# Shaping a minibinder against a Pseudoalteromonas protein

The target is a Pseudoalteromonas protein containing an NADH:ubiquinone oxidoreductase intermediate-associated protein 30 domain. Its binding site consists mostly of loops and mixes hydrophobic side chains with charged ones.

Target sequence: MTKQQRSLCSALLLAAAPSYGIDLAKLEWSVVNDTVMGGRSGSTIRLVDNIVTFSGELTLANNGGFASVRAPYSMSNSAPNKLYLSVMGDGKLYQLRLRVDQYLDGPAFVYQFQTKANQQQTFTLSPHDFSLQYRGRMIESRYQLQFSDVRALGFLISAKQAGEFKLAIHELLMMNAT

Starting minibinder, 65 residues: DDILQYLYALQFDENGNLLSVEEALKEFRKHKRTFRKLLGIKIAEKSDEEIKKILSFVKKYIESQ

All structures and binding effects described here come from computation, not from laboratory measurement. Each candidate is made from, and compared with, the best design so far, called the template.

## Asp2→Tyr and Asp13→Met

What happens when two binder aspartates become tyrosine and methionine?

Prediction: The pair is tolerated, scoring about the same, and the template stays. In helix 1, Tyr2 rests against target Glu140, Ser141 and Arg142, which Asp2 only grazes. In the loop, Met13 loses the aspartate's contact with target Met37, so gains and losses may cancel.

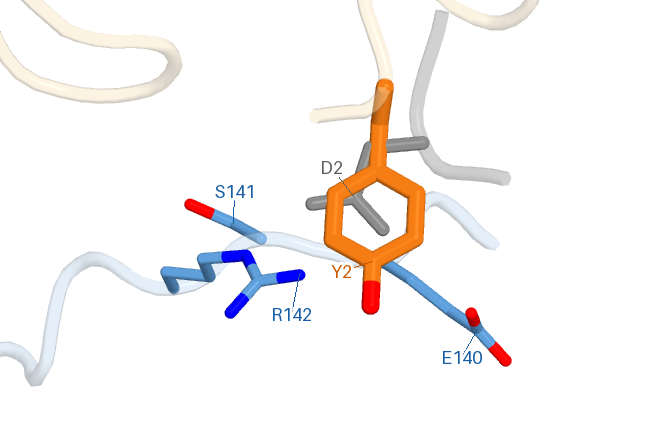
Asp2→Tyr beside target Glu140, Ser141 and Arg142, with the old side chain gray, the new one orange and target residues blue. In every panel, a dashed line is a polar contact in that particular model; the text goes by what most predictions agree on, which may be fewer bonds.

## Leu10→Tyr

How does tyrosine compare with leucine at position 10 in helix 1?

Prediction: This candidate is inferior by the score and is set aside. Leu10 lies against target Tyr134, whereas the variant cannot be placed reliably. A larger ring with a polar tip may fit poorly there.

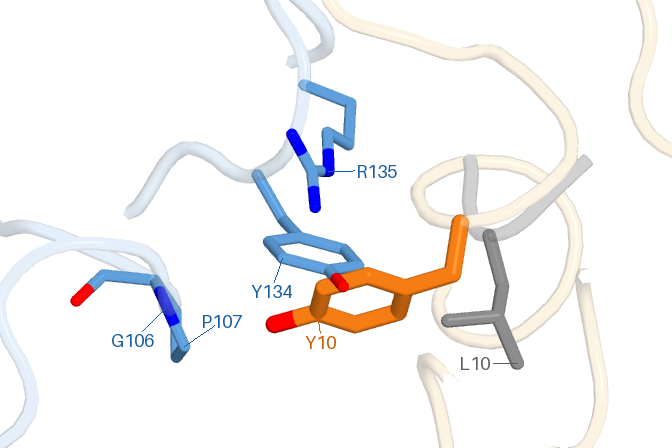
Leu10→Tyr overlaid on the template's pose, near target Pro107, Tyr134 and Arg135.

## Tyr6→Met, Glu14→Asp and Leu38→Arg

What follows from methionine in helix 1, a shorter loop acid and arginine in helix 2?

Prediction: Together they are damaging and are not kept. In the template, Tyr6 meets target Tyr134, Glu14 forms a salt bridge with target Arg70, and Leu38 nestles among target Pro107, Phe109, Leu132 and Tyr143. The variant has no dependable pose. A charge in that hydrophobic pocket is a plausible cause, though not an isolated one.

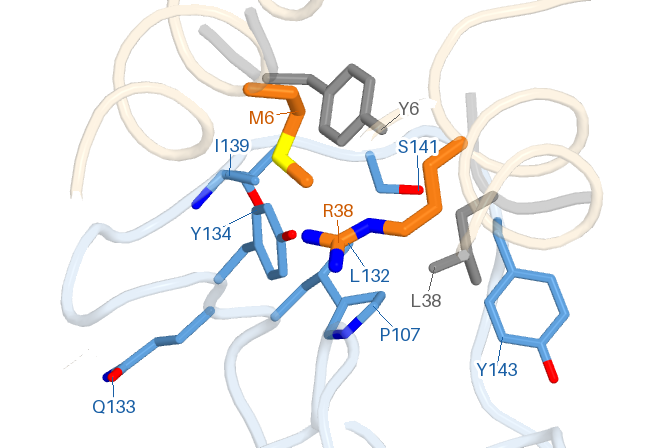
Leu38→Arg and Tyr6→Met overlaid on the template's pose, near target Pro107, Leu132, Tyr134 and Tyr143.

## Asp2→Ala and Leu39→Tyr

What if position 2 shrinks to alanine while position 39 grows to tyrosine?

Prediction: The combination is advantageous and becomes the template. In helix 2, Leu39 hardly reaches the target, but Tyr39 hydrogen-bonds to the backbone of target Glu140 and leans on Ser141. Ala2 also settles against Glu140, without the aspartate's negative charge. Either the added hydrogen bond or reduced repulsion could contribute.

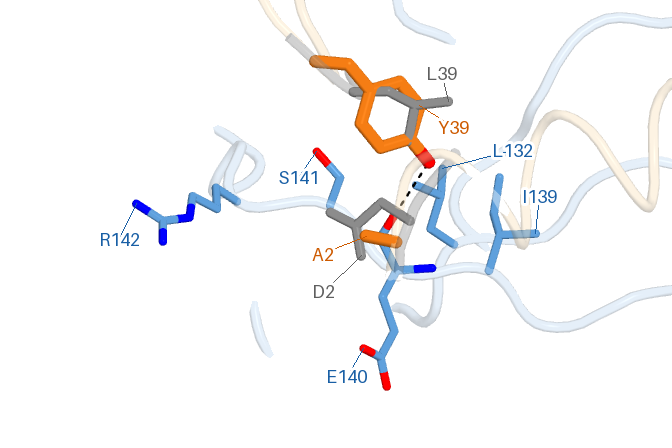
Leu39→Tyr and Asp2→Ala near target Ile139, Glu140 and Ser141.

## Gln5→Asn, Ala9→Ser and Leu38→Val

Do three conservative changes, to asparagine, serine and valine, make a difference?

Prediction: They are severely damaging, so the template stands. Gln5 hydrogen-bonds to the backbone of target Glu140, and Ala9 touches target Tyr134 and Arg137. Valine may be too short for the pocket that Leu38 fills, but without a trustworthy pose the cause remains open.

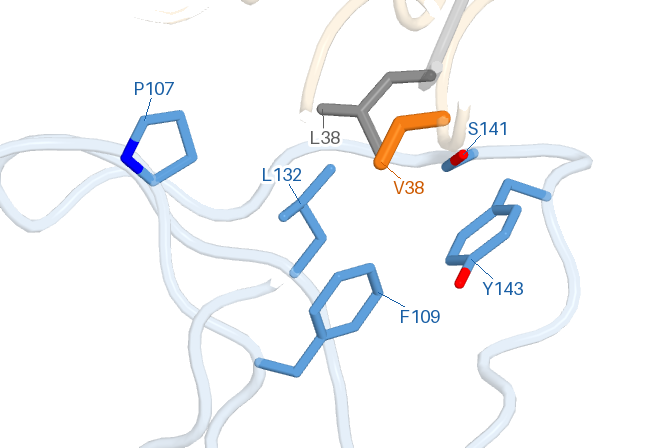
Leu38→Val among target Pro107, Phe109, Leu132, Ser141 and Tyr143.

## Tyr6→Arg and Leu19→Lys

How does the binder respond to positive charges at positions 6 and 19?

Prediction: The result is far inferior by the score and is dropped. Tyr6 lies against target Pro107, Tyr134 and Ile139, while the binder's loop residue Leu19 makes no lasting target contact. No reliable pose emerges. Arginine may suit that nonpolar patch poorly, or lysine may disturb the binder's fold.

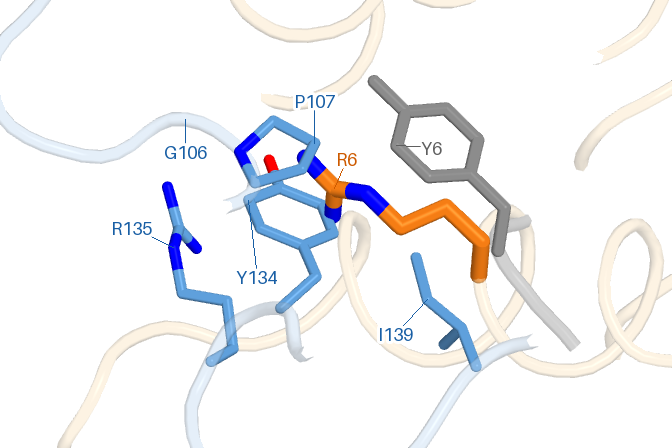
Tyr6→Arg overlaid on the template's pose, near target Pro107, Tyr134 and Ile139.

## Asp13→Thr and Leu38→His

What about threonine in the loop with histidine at position 38?

Prediction: This pair is strongly damaging and is discarded. Asp13 only brushes target Arg135, whereas Leu38 is surrounded by target side chains. The polar histidine is therefore the likelier cause, although the variant's placement is uncertain.

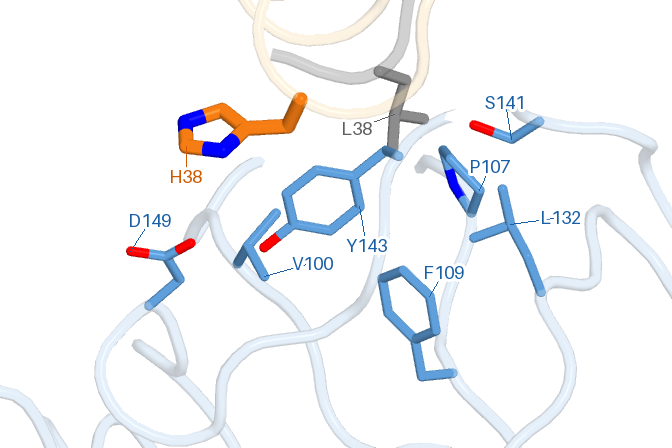
Leu38→His among target Pro107, Phe109, Leu132 and Tyr143.

## Gln5→Phe, Tyr6→Asn and Leu38→Ser

What happens if position 5 turns aromatic while positions 6 and 38 turn small and polar?

Prediction: By the score, the candidate is far inferior, and the template remains. It finds no convincing pose. Removing Tyr6 and Leu38 probably strips hydrophobic packing from both helices, and phenylalanine cannot reproduce glutamine's hydrogen bond to target Glu140.

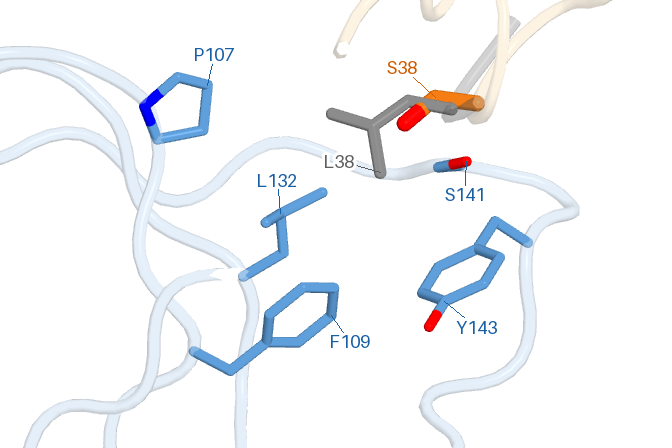
Leu38→Ser overlaid on the template's pose, near target Phe109, Leu132 and Tyr143.

## Tyr8→Ile

How does isoleucine fare in place of Tyr8 in helix 1?

Prediction: This single change is highly advantageous and is carried forward. Tyr8 presses against target Arg137, which Ile8 only skims. Elsewhere, binder Thr34 gains contact with target Val100 and binder Leu38 loses target Pro107. The binder may settle differently, but these contacts do not explain so large a gain.

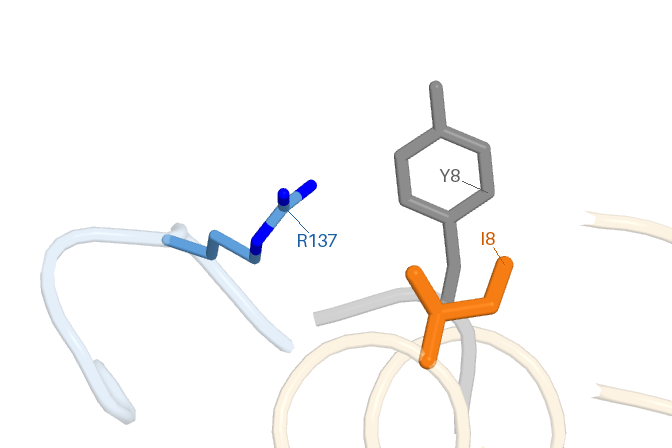
Tyr8→Ile beside target Arg137.

## Ile3→Thr and Gln5→Asn

What do threonine and asparagine do near the start of helix 1?

Prediction: They are very damaging together and are not adopted. Gln5 touches target Ile139 and bonds to the Glu140 backbone, while the shorter Asn5 scarcely reaches either. Position 3 has no steady target contact in either form, so any effect of threonine may arise within the binder.

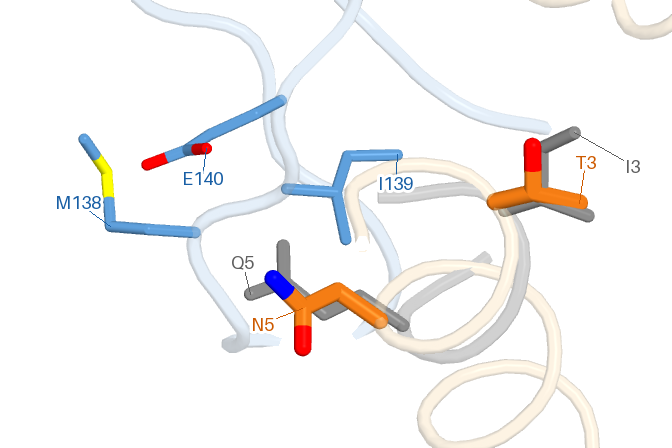
Gln5→Asn and Ile3→Thr with target Met138, Ile139 and Glu140.

## Gln5→Asn and Phe12→Lys

And if asparagine is paired with a lysine in the loop?

Prediction: The template holds, as this candidate is inferior by the score. Asn5 again lacks the bond to target Glu140. Lys12 keeps a backbone hydrogen bond to target Arg135 but gives up phenylalanine's packing against Arg137. Either loss could matter.

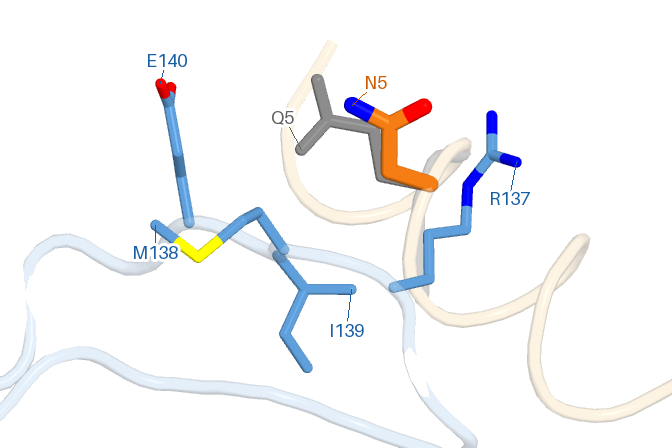
Gln5→Asn near target Arg137, Ile139 and Glu140.

## Gln5→Asn and Lys37→Ile

What if the same asparagine comes with isoleucine in helix 2?

Prediction: The pair is superior by the score, and both changes enter the template. Ile37 gives up lysine's salt bridge to target Asp149, but still touches Asp149 and Val100 and adds Tyr143. Asn5 merely grazes target Ile139. Since earlier candidates carrying Asn5 all fare worse, isoleucine's hydrophobic packing is the likelier source of the gain, though it is not tested alone.

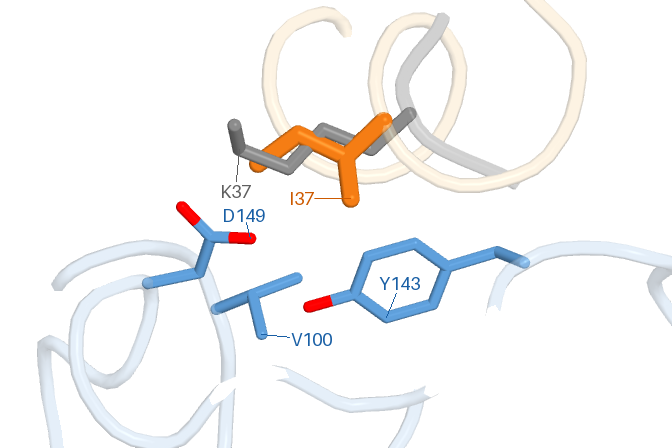
Lys37→Ile beside target Val100, Tyr143 and Asp149.

## Phe12→Lys and Lys46→Glu

What comes of adding a charge in one loop and reversing a charge in another?

Prediction: The effect is strongly damaging, and neither change is kept. Lys12 loses the ring's contact with target Arg137, and binder Leu10 and Glu27 part from target Tyr134. Glu27 also loses its salt bridge to target Arg135. Position 46 has no stable target contact before or after, leaving its role unclear.

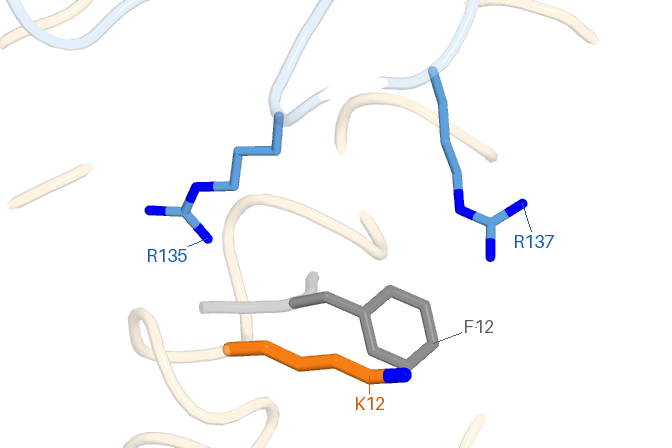
Phe12→Lys beside target Arg135 and Arg137.

## Arg29→Lys

Does exchanging arginine for lysine in helix 2 matter?

Prediction: The change is tolerated but essentially neutral, so the template keeps Arg29. Both side chains are positive, and neither engages the target steadily.

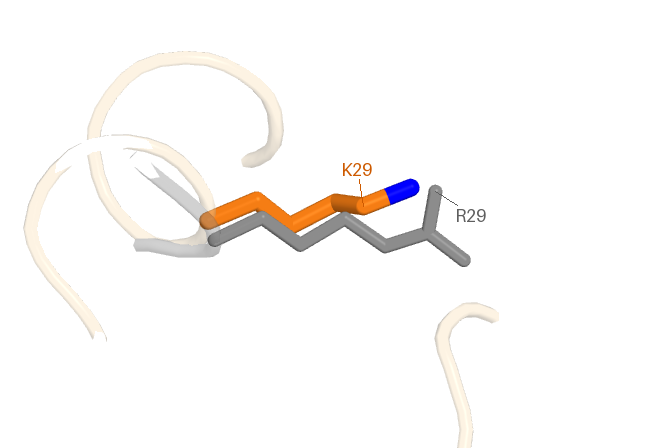
Arg29→Lys, with no target residue close enough to draw.

## Gln11→Leu, Phe12→Lys and Ala44→Leu

How does Lys12 fare alongside new leucines in helices 1 and 3?

Prediction: The trio is advantageous and becomes the template. Neither position 11 nor 44 contacts the target steadily, before or after. Lys12 retains the backbone bond to target Arg135 but sits near the like charge of Arg137, while binder Leu10 gains its own backbone bond to Arg135. The leucines may stabilize the binder and offset the lysine, but the contacts do not settle this.

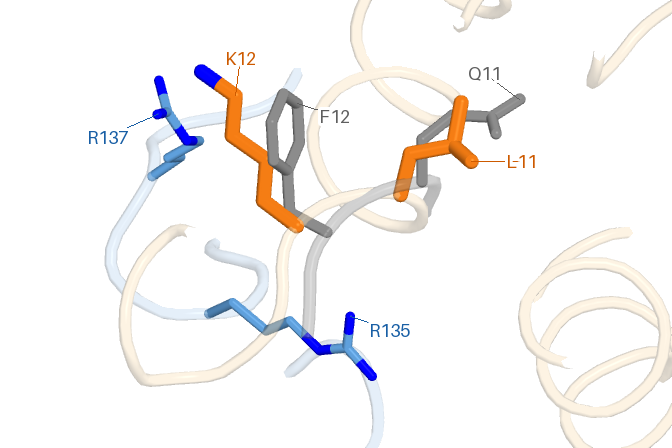
Phe12→Lys and Gln11→Leu with target Arg135 and Arg137.

## The resulting design

This last template is the best overall, far superior to the start by the score, and its interface is predicted with confidence. It carries Asp2→Ala, Gln5→Asn, Tyr8→Ile, Gln11→Leu, Phe12→Lys, Lys37→Ile, Leu39→Tyr and Ala44→Leu.

Final sequence: DAILNYLIALLKDENGNLLSVEEALKEFRKHKRTFRILYGIKILEKSDEEIKKILSFVKKYIESQ

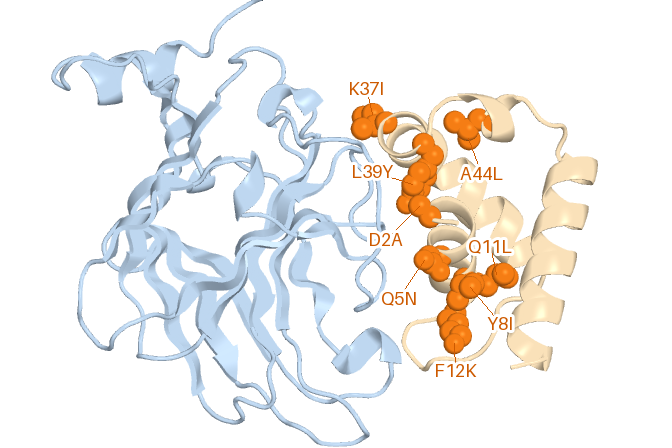
The final complex, with the target pale blue, the binder pale orange and side chains that differ from the start as orange spheres.

## What this target wants

In helix 1, the predictions favor aromatic Tyr6 against target Pro107, Tyr134 and Ile139, with small Ala9 and aliphatic Leu10 also meeting Tyr134. They prefer isoleucine to tyrosine at position 8. The binder backbone at positions 10 and 12 bonds to target Arg135.

In helix 2, they favor hydrophobic Ile37 and Leu38 around target Tyr143, and Tyr39 bonding to the backbone of target Glu140. Binder Lys30, His31 and Thr34 supply polar partners for target Asp101 and Asp105, although no candidate varies them.

The predictions argue against tyrosine at position 10. They also disfavor replacing Tyr6, or making position 38 smaller, polar or charged, though that evidence comes only from combined changes. Asn5 and Lys12 appear in both superior and inferior candidates, so neither is shown to help on its own.